# Side-chain swaps in a minibinder against a cutinase

The target is a cutinase from Pezizomycotina.

Target sequence: MRVSIATLTILSFAHTLSAAPAVIEARATRNDLASGACKPYTLIFARGTLEPAGNLGSIGTPLVEALARVLPGGAGALAVQGVNYDADMQGAIRGGDPAGSRAMAALVNRACAKTKIILGGYSQGAQLVHNAVALLSAAEAKKIDAVVMFGDPKNGKALGKGVGPRSRTFCNAADVICKGRFQITAAHKTYANDCPKAASFIRSIVV

Starting binder sequence: MTEEEKAEAEKERLWKLVARLLDKLEAIEQRQLEELGEGSKAEREKILAKHKKEDEASDAKYKKIFETIHEKFKELGVI

Computed backbone of the complex, before any changes:
């Protein structure tokens, strides 16, 4: 006699608990451009190497939250697209996954005409930003309104195509990734703390 | 040699291997960007399709080497 009213109550709680993990995953994975969204602002963001938390990763998610706080119209005015790519060590060693780089460039061209385009990337995702700008023509790169990069292995290399003046890079002094070394330390993992400053910079450009 | 010293020597060896691979791949990327240029949309699309095939062949060529580096970095706590 262990199939009682208490067993049915446990099943009801289990159903309720299952909804919370799905909500968290949805916030870490965003495909608004793939779904045809056309909003005043669009963030295209590439996560870092080996980040398992959807296509935005540990930096993209807090950046979206910071942007929603400072952009006119809040979260409702911001389309969010993570770059769908493998984010593996092989790509990082190559200087940014080639398929991911092409995908980011294609997403710039997919965004609707009325949106302000914001590119962002963390670690290998910052390598993708450099590569995407290089792959775009000068006319196509003109569509990019603002750029933020975090822990950038290509720190100090110009973006080109006139994009550099609209960009900002966040590199901790102790982060040797920003000095061209591929050694991951604690200094490489704290860039969520810079998302408010990154969002303020973006607002100053696009608003 | 201590186990710590052996681990540091292996990290250094792997980083030198990565540097050599980067030099080869950077030369290819530089040539690809020079070929791409600022031509018409149709011309650029053709060149990009050629480069995509080159990248796929390069990935297949180096797949085992990159997998080995990845596993060794995991063992050494780098990642």
């Amino acid at each position: 006699m262990r199939v009682s009213i208490a067993t049915l109550t446990i099943l009801s709680f289990a159903h309720t608990l299952s909804a919370a993990p799905a909500v968290i995953e949805a916030r870490a994975t965003r495909n608004d451009l793939a779904s045809g969204a056309c909003k005043p602002y669009t963030l295209i963001f590439a996560r870092g190497t080996l980040e398992p938390a959807g296509n935005l990763g540990s930096i993209g998610t807090p950046l979206v939250e910071a942007l929603a706080r400072v952009l006119p119209g809040g979260a409702g005015a911001l389309a969010v697209q993570g770059v769908n790519y493998d984010a593996d060590m092989q790509g990082a060693i190559r200087g940014g996954d080639p398929a991911g780089s092409r995908a980011m460039a294609a997403l710039v061209n997919r965004a609707c005409a009325k949106t302000k385009i914001i590119l962002g990337g963390y670690s290998q995702g910052a390598q993708l930003v450099h590569n995407a700008v290089a792959l775009l023509s000068a006319a196509e790169a003109k569509k990019i309104d603002a750029v933020v990069m975090f822990g950038d292995p290509k720190n100090g290399k110009a973006l080109g195509k006139g994009v550099g003046p609209r960009s900002r890079t966040f590199c901790n002094a102790a982060d040797v990734i920003c000095k061209g070394r591929f050694q991951i330390t604690a200094a490489h993992k704290t860039y969520a703390n810079d998302c408010p400053k990154a969002a303020s910079f973006i607002r100053s450009i696009v608003v | 040699m201590t186990e710590e010293e052996k681990a540091e020597a292996e990290k250094e060896r792997l980083w030198k291997l990565v540097a050599r691979l980067l030099d080869k791949l950077e030369a290819i990327e530089q040539r690809q960007l020079e070929e791409l240029g600022e031509g018409s949309k149709a011309e650029r699309e053709k060149i990009l399709a050629k480069h995509k095939k080159e990248d796929e062949a390069s990935d297949a060529k180096y797949k085992k080497i990159f997998e080995t580096i990845h596993e060794k970095f995991k063992e050494l706590g780098v990642i």

Every structure and outcome here is a prediction, with no experimental measurement of affinity behind it.

1. The first variant carries L33I, in the binder's first helix, where the leucine rests against A134 of the target. Predicted affinity is about the same as for the parent, meaning the best design so far, and the swap is not kept. Isoleucine also reaches the target's A134. The two side chains are equally large and differ in where they branch, so this hydrophobic contact seems not to depend on an exact shape.

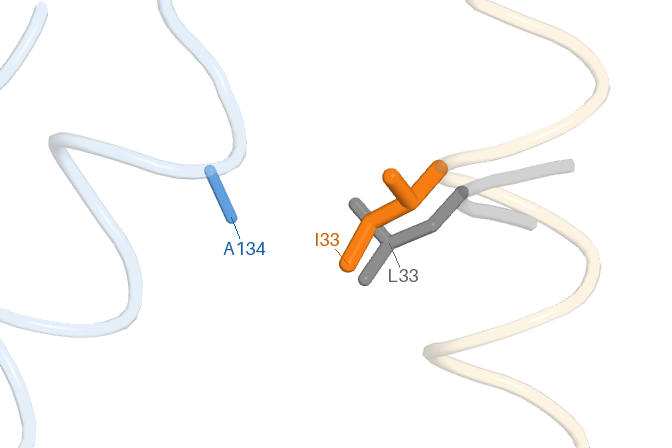
L33I beside target residue A134, with the old side chain in gray, the new one in orange and the target's residue in blue. Only one of the repeated predictions is pictured each time, with dashes for its possible hydrogen bonds; some don't hold up in repeat predictions, and the text doesn't count them.

2. L33V replaces the same leucine with a shorter side chain opposite the target's A134. The calculation has no real preference between variant and parent, so leucine stays. Valine holds the contact despite having one carbon fewer. Together with the isoleucine result, this suggests that a modest aliphatic group is enough here.

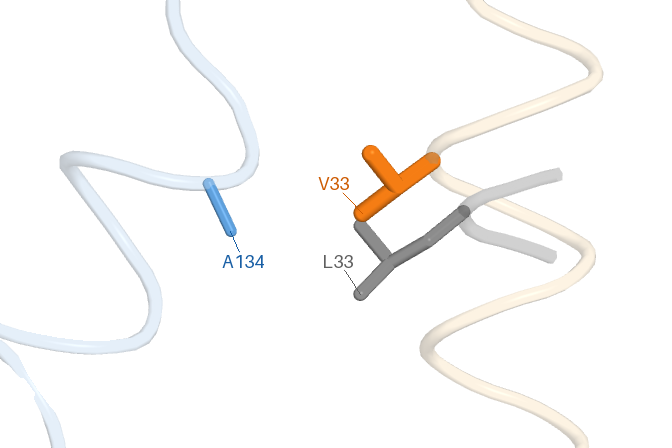
L33V, shown with A134 of the target.

3. In the binder's second helix, F66M exchanges an aromatic ring that lies against the target's Q90 and I93 for a flexible, sulfur-containing chain. The variant scores about level with the parent, which remains unchanged. Methionine keeps those neighbors and also touches target R94, while binder W15 picks up target R181 and binder I79 picks up target I184. The added contacts bring no net gain, but a sizable nonpolar chain can apparently stand in for the ring.

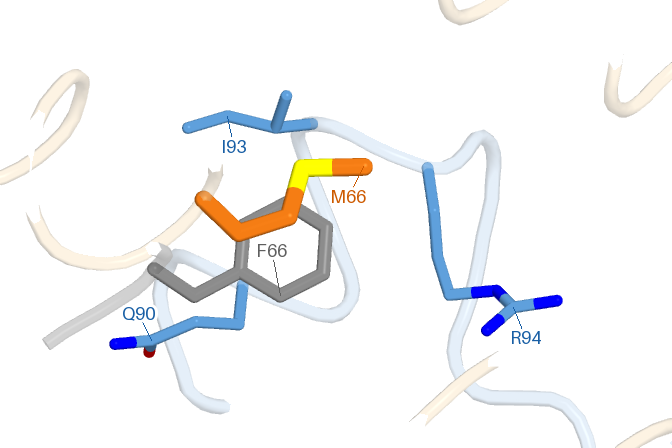
F66M among target residues Q90, I93 and R94.

4. E38F falls in the loop between the binder's helices. The glutamate there forms a hydrogen bond to the backbone of target A138 and a salt bridge with target K161. This swap is strongly disfavored by the calculation and is dropped. The variant cannot be placed reliably on the target, so its contacts are unknown. A likely explanation is that phenylalanine, with neither a charge nor an oxygen to accept hydrogen bonds, gives up the polar interactions and puts a bulky ring in their place.

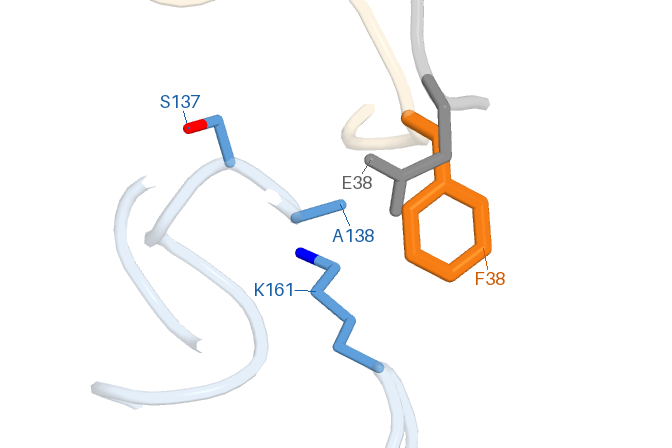
E38F with the target's S137, A138 and K161.

5. D55N turns an acid in the second helix into its neutral amide. In the parent, the aspartate sits against target P98 and pairs with the positive charge of target R102. Predicted affinity is far lower, and aspartate is retained. No trustworthy binding geometry emerges for the variant. Because asparagine is nearly the same size and shape as aspartate, the lost negative charge is the most plausible cause, especially with a target arginine as its partner.

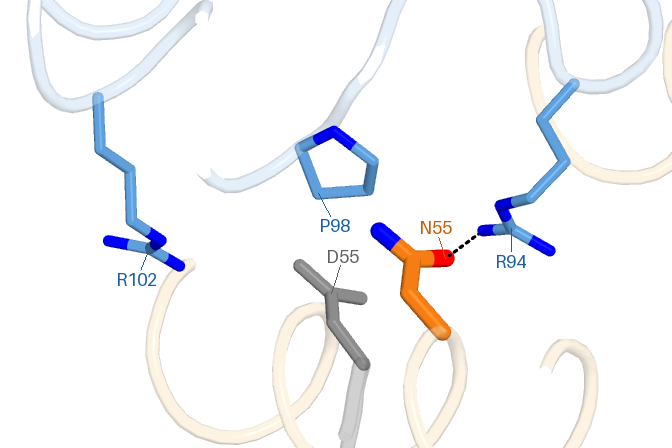
D55N and target residues R94, P98 and R102.

6. F66Q puts a polar amide where the binder's phenylalanine meets Q90 and I93 of the target. The variant scores below the parent and is set aside. Its position on the target is too uncertain to read contacts from. Glutamine is roughly as long as the methionine tolerated here, which points to polarity as the problem: an amide is probably a poor partner for the hydrocarbon side chain of target I93.

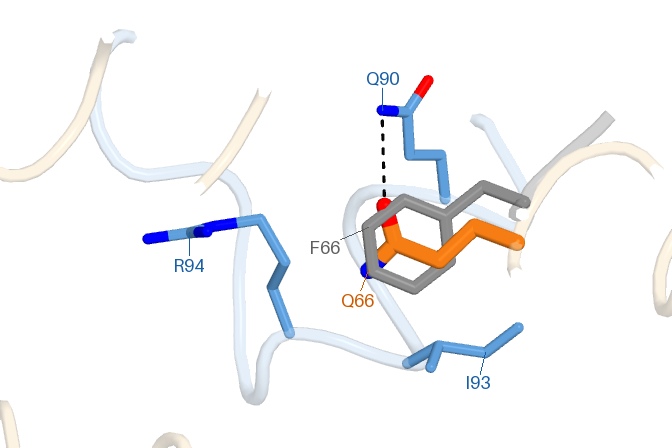
F66Q, drawn with the target's Q90, I93 and R94.

7. Back in the connecting loop, E38A trims to a methyl group the glutamate that bonds to the target's A138 backbone and K161 side chain. The swap is predicted to destabilize the complex, so the parent stands. The model does not settle on a dependable bound arrangement. Since both a small and a large nonpolar residue lose ground here, the carboxylate itself seems to matter, and bulk may account for the steeper loss with phenylalanine.

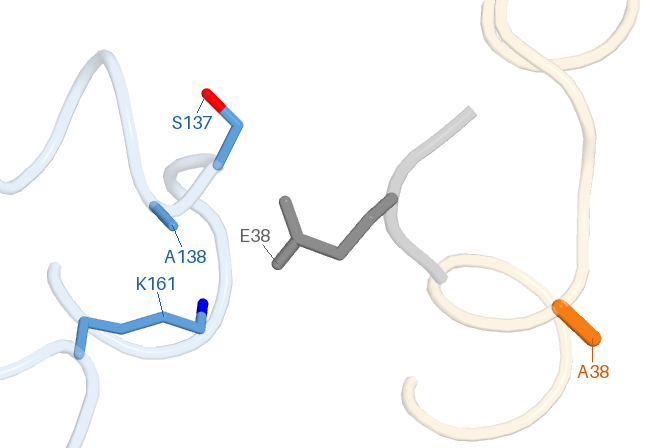
E38A laid onto the parent's pose, with target residues S137, A138 and K161.

8. I79W enlarges the binder's last residue, an isoleucine that touches L50 and M89 of the target. The modelled interface improves, and this variant becomes the parent. Tryptophan keeps target M89 and trades L50 for F182 and I184. Elsewhere, binder E38 gains contact with target S137, and binder D59 comes close to the like-charged D97 of the target. The broad indole ring probably spans this hydrophobic patch more fully than isoleucine can, enough to outweigh any repulsion between the acids.

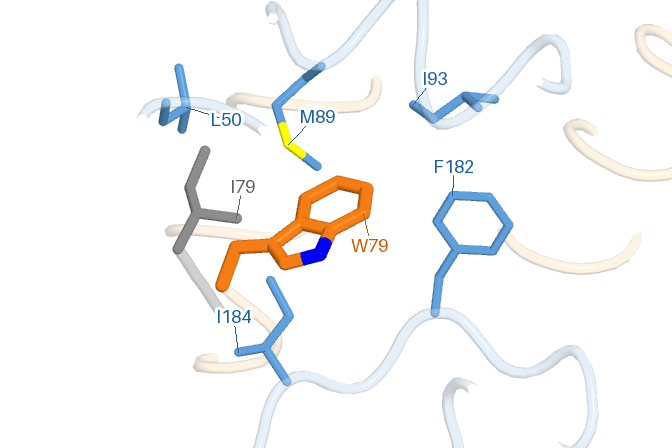
I79W with L50, M89, I93, F182 and I184 of the target.

9. R44Y changes an arginine early in the second helix. In the new parent, it donates a hydrogen bond to the backbone of target L135, leans on S137 and forms a salt bridge with E140. The variant scores far below the parent and is not carried forward. There is no reliable picture of how it would sit on the target. Tyrosine can donate a hydrogen bond, but its stiff, uncharged ring is unlikely to reproduce the reach and electrostatics of arginine.

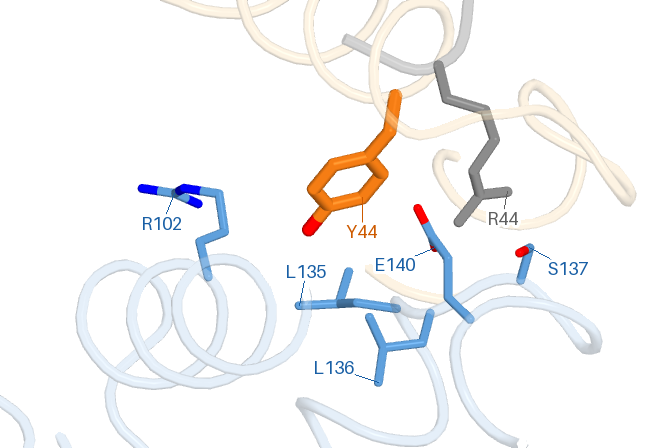
R44Y superimposed on the parent's pose, near target residues R102, L135, L136, S137 and E140.

10. R44M offers a long, flexible, neutral chain in place of the arginine that engages the target's L135, S137 and E140. The calculation disfavors it heavily, and arginine stays. The bound structure is again uncertain. Methionine resembles the nonpolar stem of arginine and lacks its guanidinium tip, so flexibility and packing alone appear insufficient at this position.

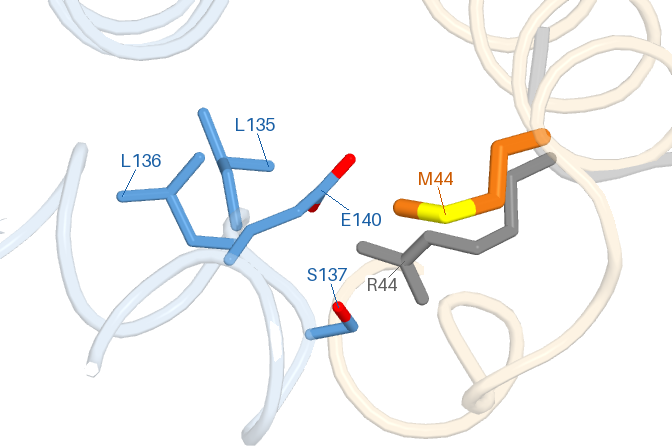
R44M placed on the parent's pose, with the target's L135, L136, S137 and E140.

11. With R44T, a short side chain bearing a hydroxyl replaces the same arginine, the partner of the target's L135 backbone, S137 and E140. Predicted affinity is much lower, leaving the parent as it is. The model gives no credible placement for this variant either. Threonine is polar, but it is uncharged and probably too short to reach those partners. Aromatic, flexible and small polar replacements all fare badly, which suggests that the site needs a long, positively charged hydrogen-bond donor.

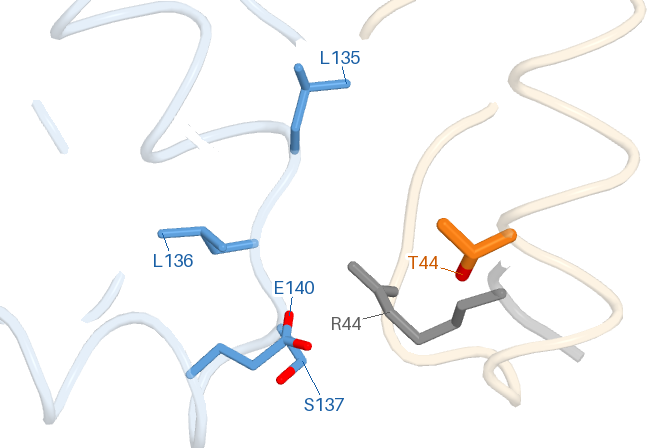
R44T alongside target residues L135, L136, S137 and E140.

12. F66K brings a positive charge to the second helix, where phenylalanine covers the target's Q90 and I93. The modelled interface deteriorates, and the swap is discarded. Lysine still touches Q90, but it loses I93 and lies near the target's positively charged R94. Binder S58 also loses its hydrogen bond to R94, binder D59 its hydrogen bond to the Q90 backbone, and binder D55 its packing against target R102, although binder W15 gains contact with target Q183. Charge repulsion may contribute, but the simplest reading of methionine, glutamine and lysine together is that position 66 should be nonpolar.

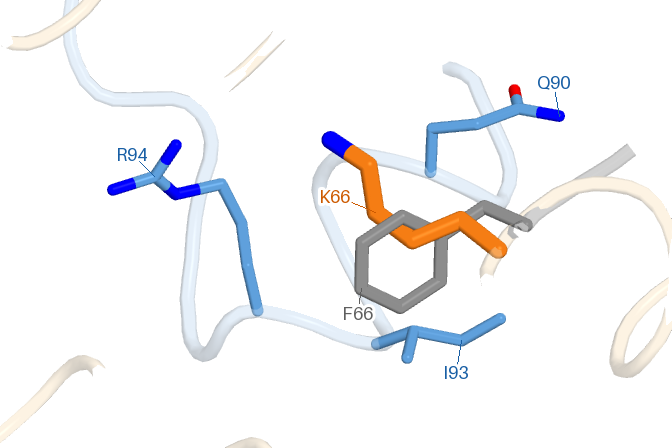
F66K next to Q90, I93 and R94 of the target.

13. In the first helix, L25F substitutes an aromatic ring for a leucine that lies against target R94. Predicted affinity is much higher, and the variant takes over as parent, with I79W still in place. Phenylalanine contacts the same arginine. Nearby, binder V18 and L22 gain contact with target F182, and binder L21 with target I93. In exchange, L22 leaves R94, binder D55 no longer packs against target R102, and binder D59 loses its hydrogen bond to the target's Q90 backbone. An aromatic face can attract arginine through a cation–π interaction, which may explain the gain, though the repacking along the helix could matter as well.

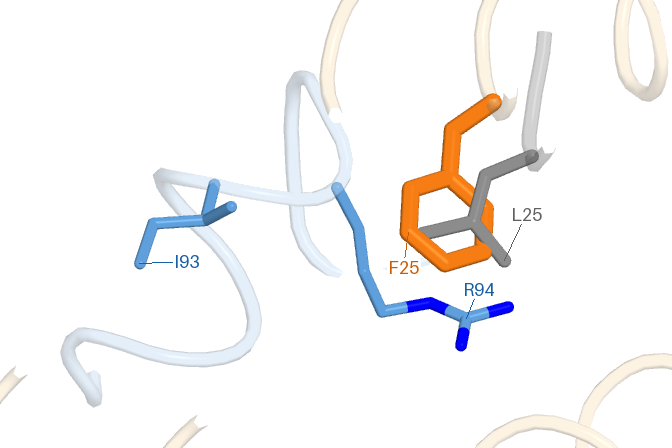
L25F with target residues I93 and R94.

14. W15N, earlier in the same helix, replaces a large tryptophan that touches target R181 with a small amide. The swap is predicted to stabilize the complex, so it joins I79W and L25F in the parent. Asparagine stays in contact with R181 and adds a hydrogen bond to the backbone of target F182. Binder F73 now reaches F182 and binder W79 reaches target I177, while binder V18 lets go of target I93. A short polar group seems to suit the backbone of this target loop, and removing the indole may give neighboring side chains room to settle.

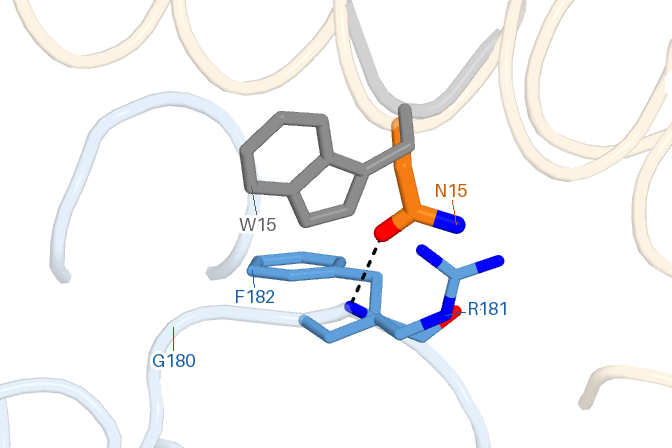
W15N beside the target's G180, R181 and F182.

15. L33V returns on the updated parent, where the leucine touches both A134 and L135 of the target. Predicted affinity is essentially unchanged, and the swap is not adopted. Valine retains A134 but no longer reaches L135, while binder L22 gains target R94 and binder E38 packs against target A138. The result matches the one on the starting design, supporting the view that this position tolerates several aliphatic shapes.

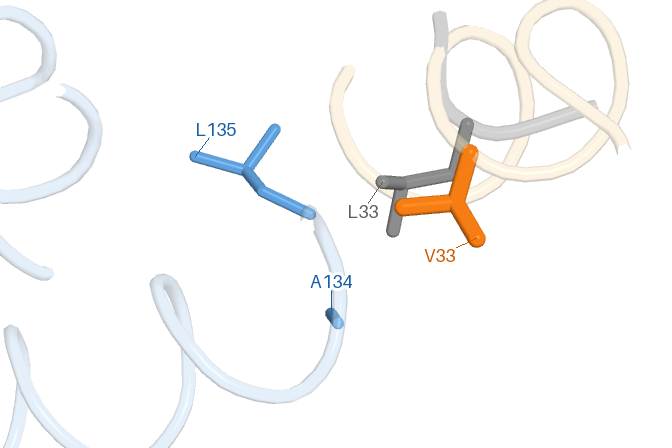
L33V with target residues A134 and L135.

16. S58V, in the second helix, removes a serine hydroxyl that forms a hydrogen bond with target R94. The variant scores about the same as the parent, so serine remains. Valine makes a packing contact with R94 instead, and binder F25 gains contact with target I93. Either the new packing offsets the lost hydrogen bond, or that bond contributes little to begin with.

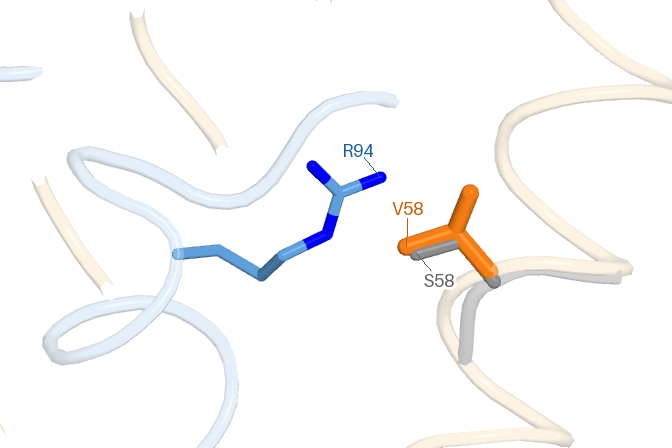
S58V facing R94 of the target.

The best design overall combines W15N, L25F and I79W. It scores far above the starting binder, and its interface is modelled with confidence.

Final binder sequence: MTEEEKAEAEKERLNKLVARLLDKFEAIEQRQLEELGEGSKAEREKILAKHKKEDEASDAKYKKIFETIHEKFKELGVW

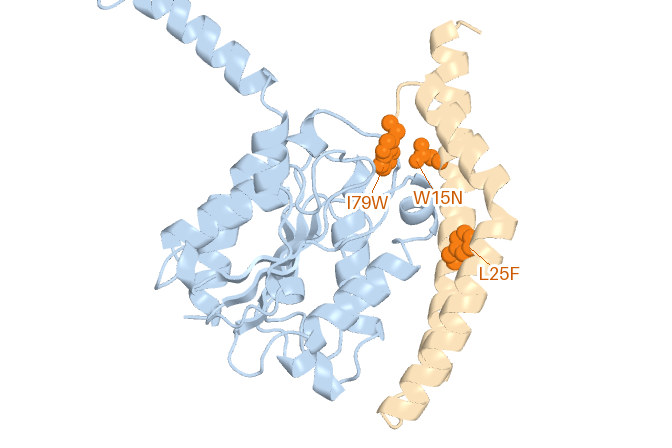
The whole final complex, with the target in pale blue, the binder in pale orange and the side chains changed by W15N, L25F and I79W as orange spheres.

Against this cutinase, the predictions favor large nonpolar side chains over the surface around the target's M89, I93 and F182. Tryptophan is preferred to isoleucine at binder position 79, where in the final model it touches the target's T49, L50, M89, I177, F182 and I184. Phenylalanine is strongly preferred to leucine at position 25, against target R94. Position 66 accepts phenylalanine or methionine beside target I93. Size is not favored everywhere, however: at position 15, an asparagine that bonds to the target's F182 backbone scores above tryptophan.

The predictions also favor keeping the binder's charged anchors: E38 at the target's A138 backbone, R44 at its L135 backbone, and D55, which in the final model pairs with target R94 and R102. Every neutral replacement tried at these positions lowers predicted affinity, even the close mimic D55N. Such swaps are the main thing to avoid, along with a polar or positive residue at position 66. There is more freedom at position 33, where leucine, isoleucine and valine score alike, and at position 58, where the calculation accepts serine or valine.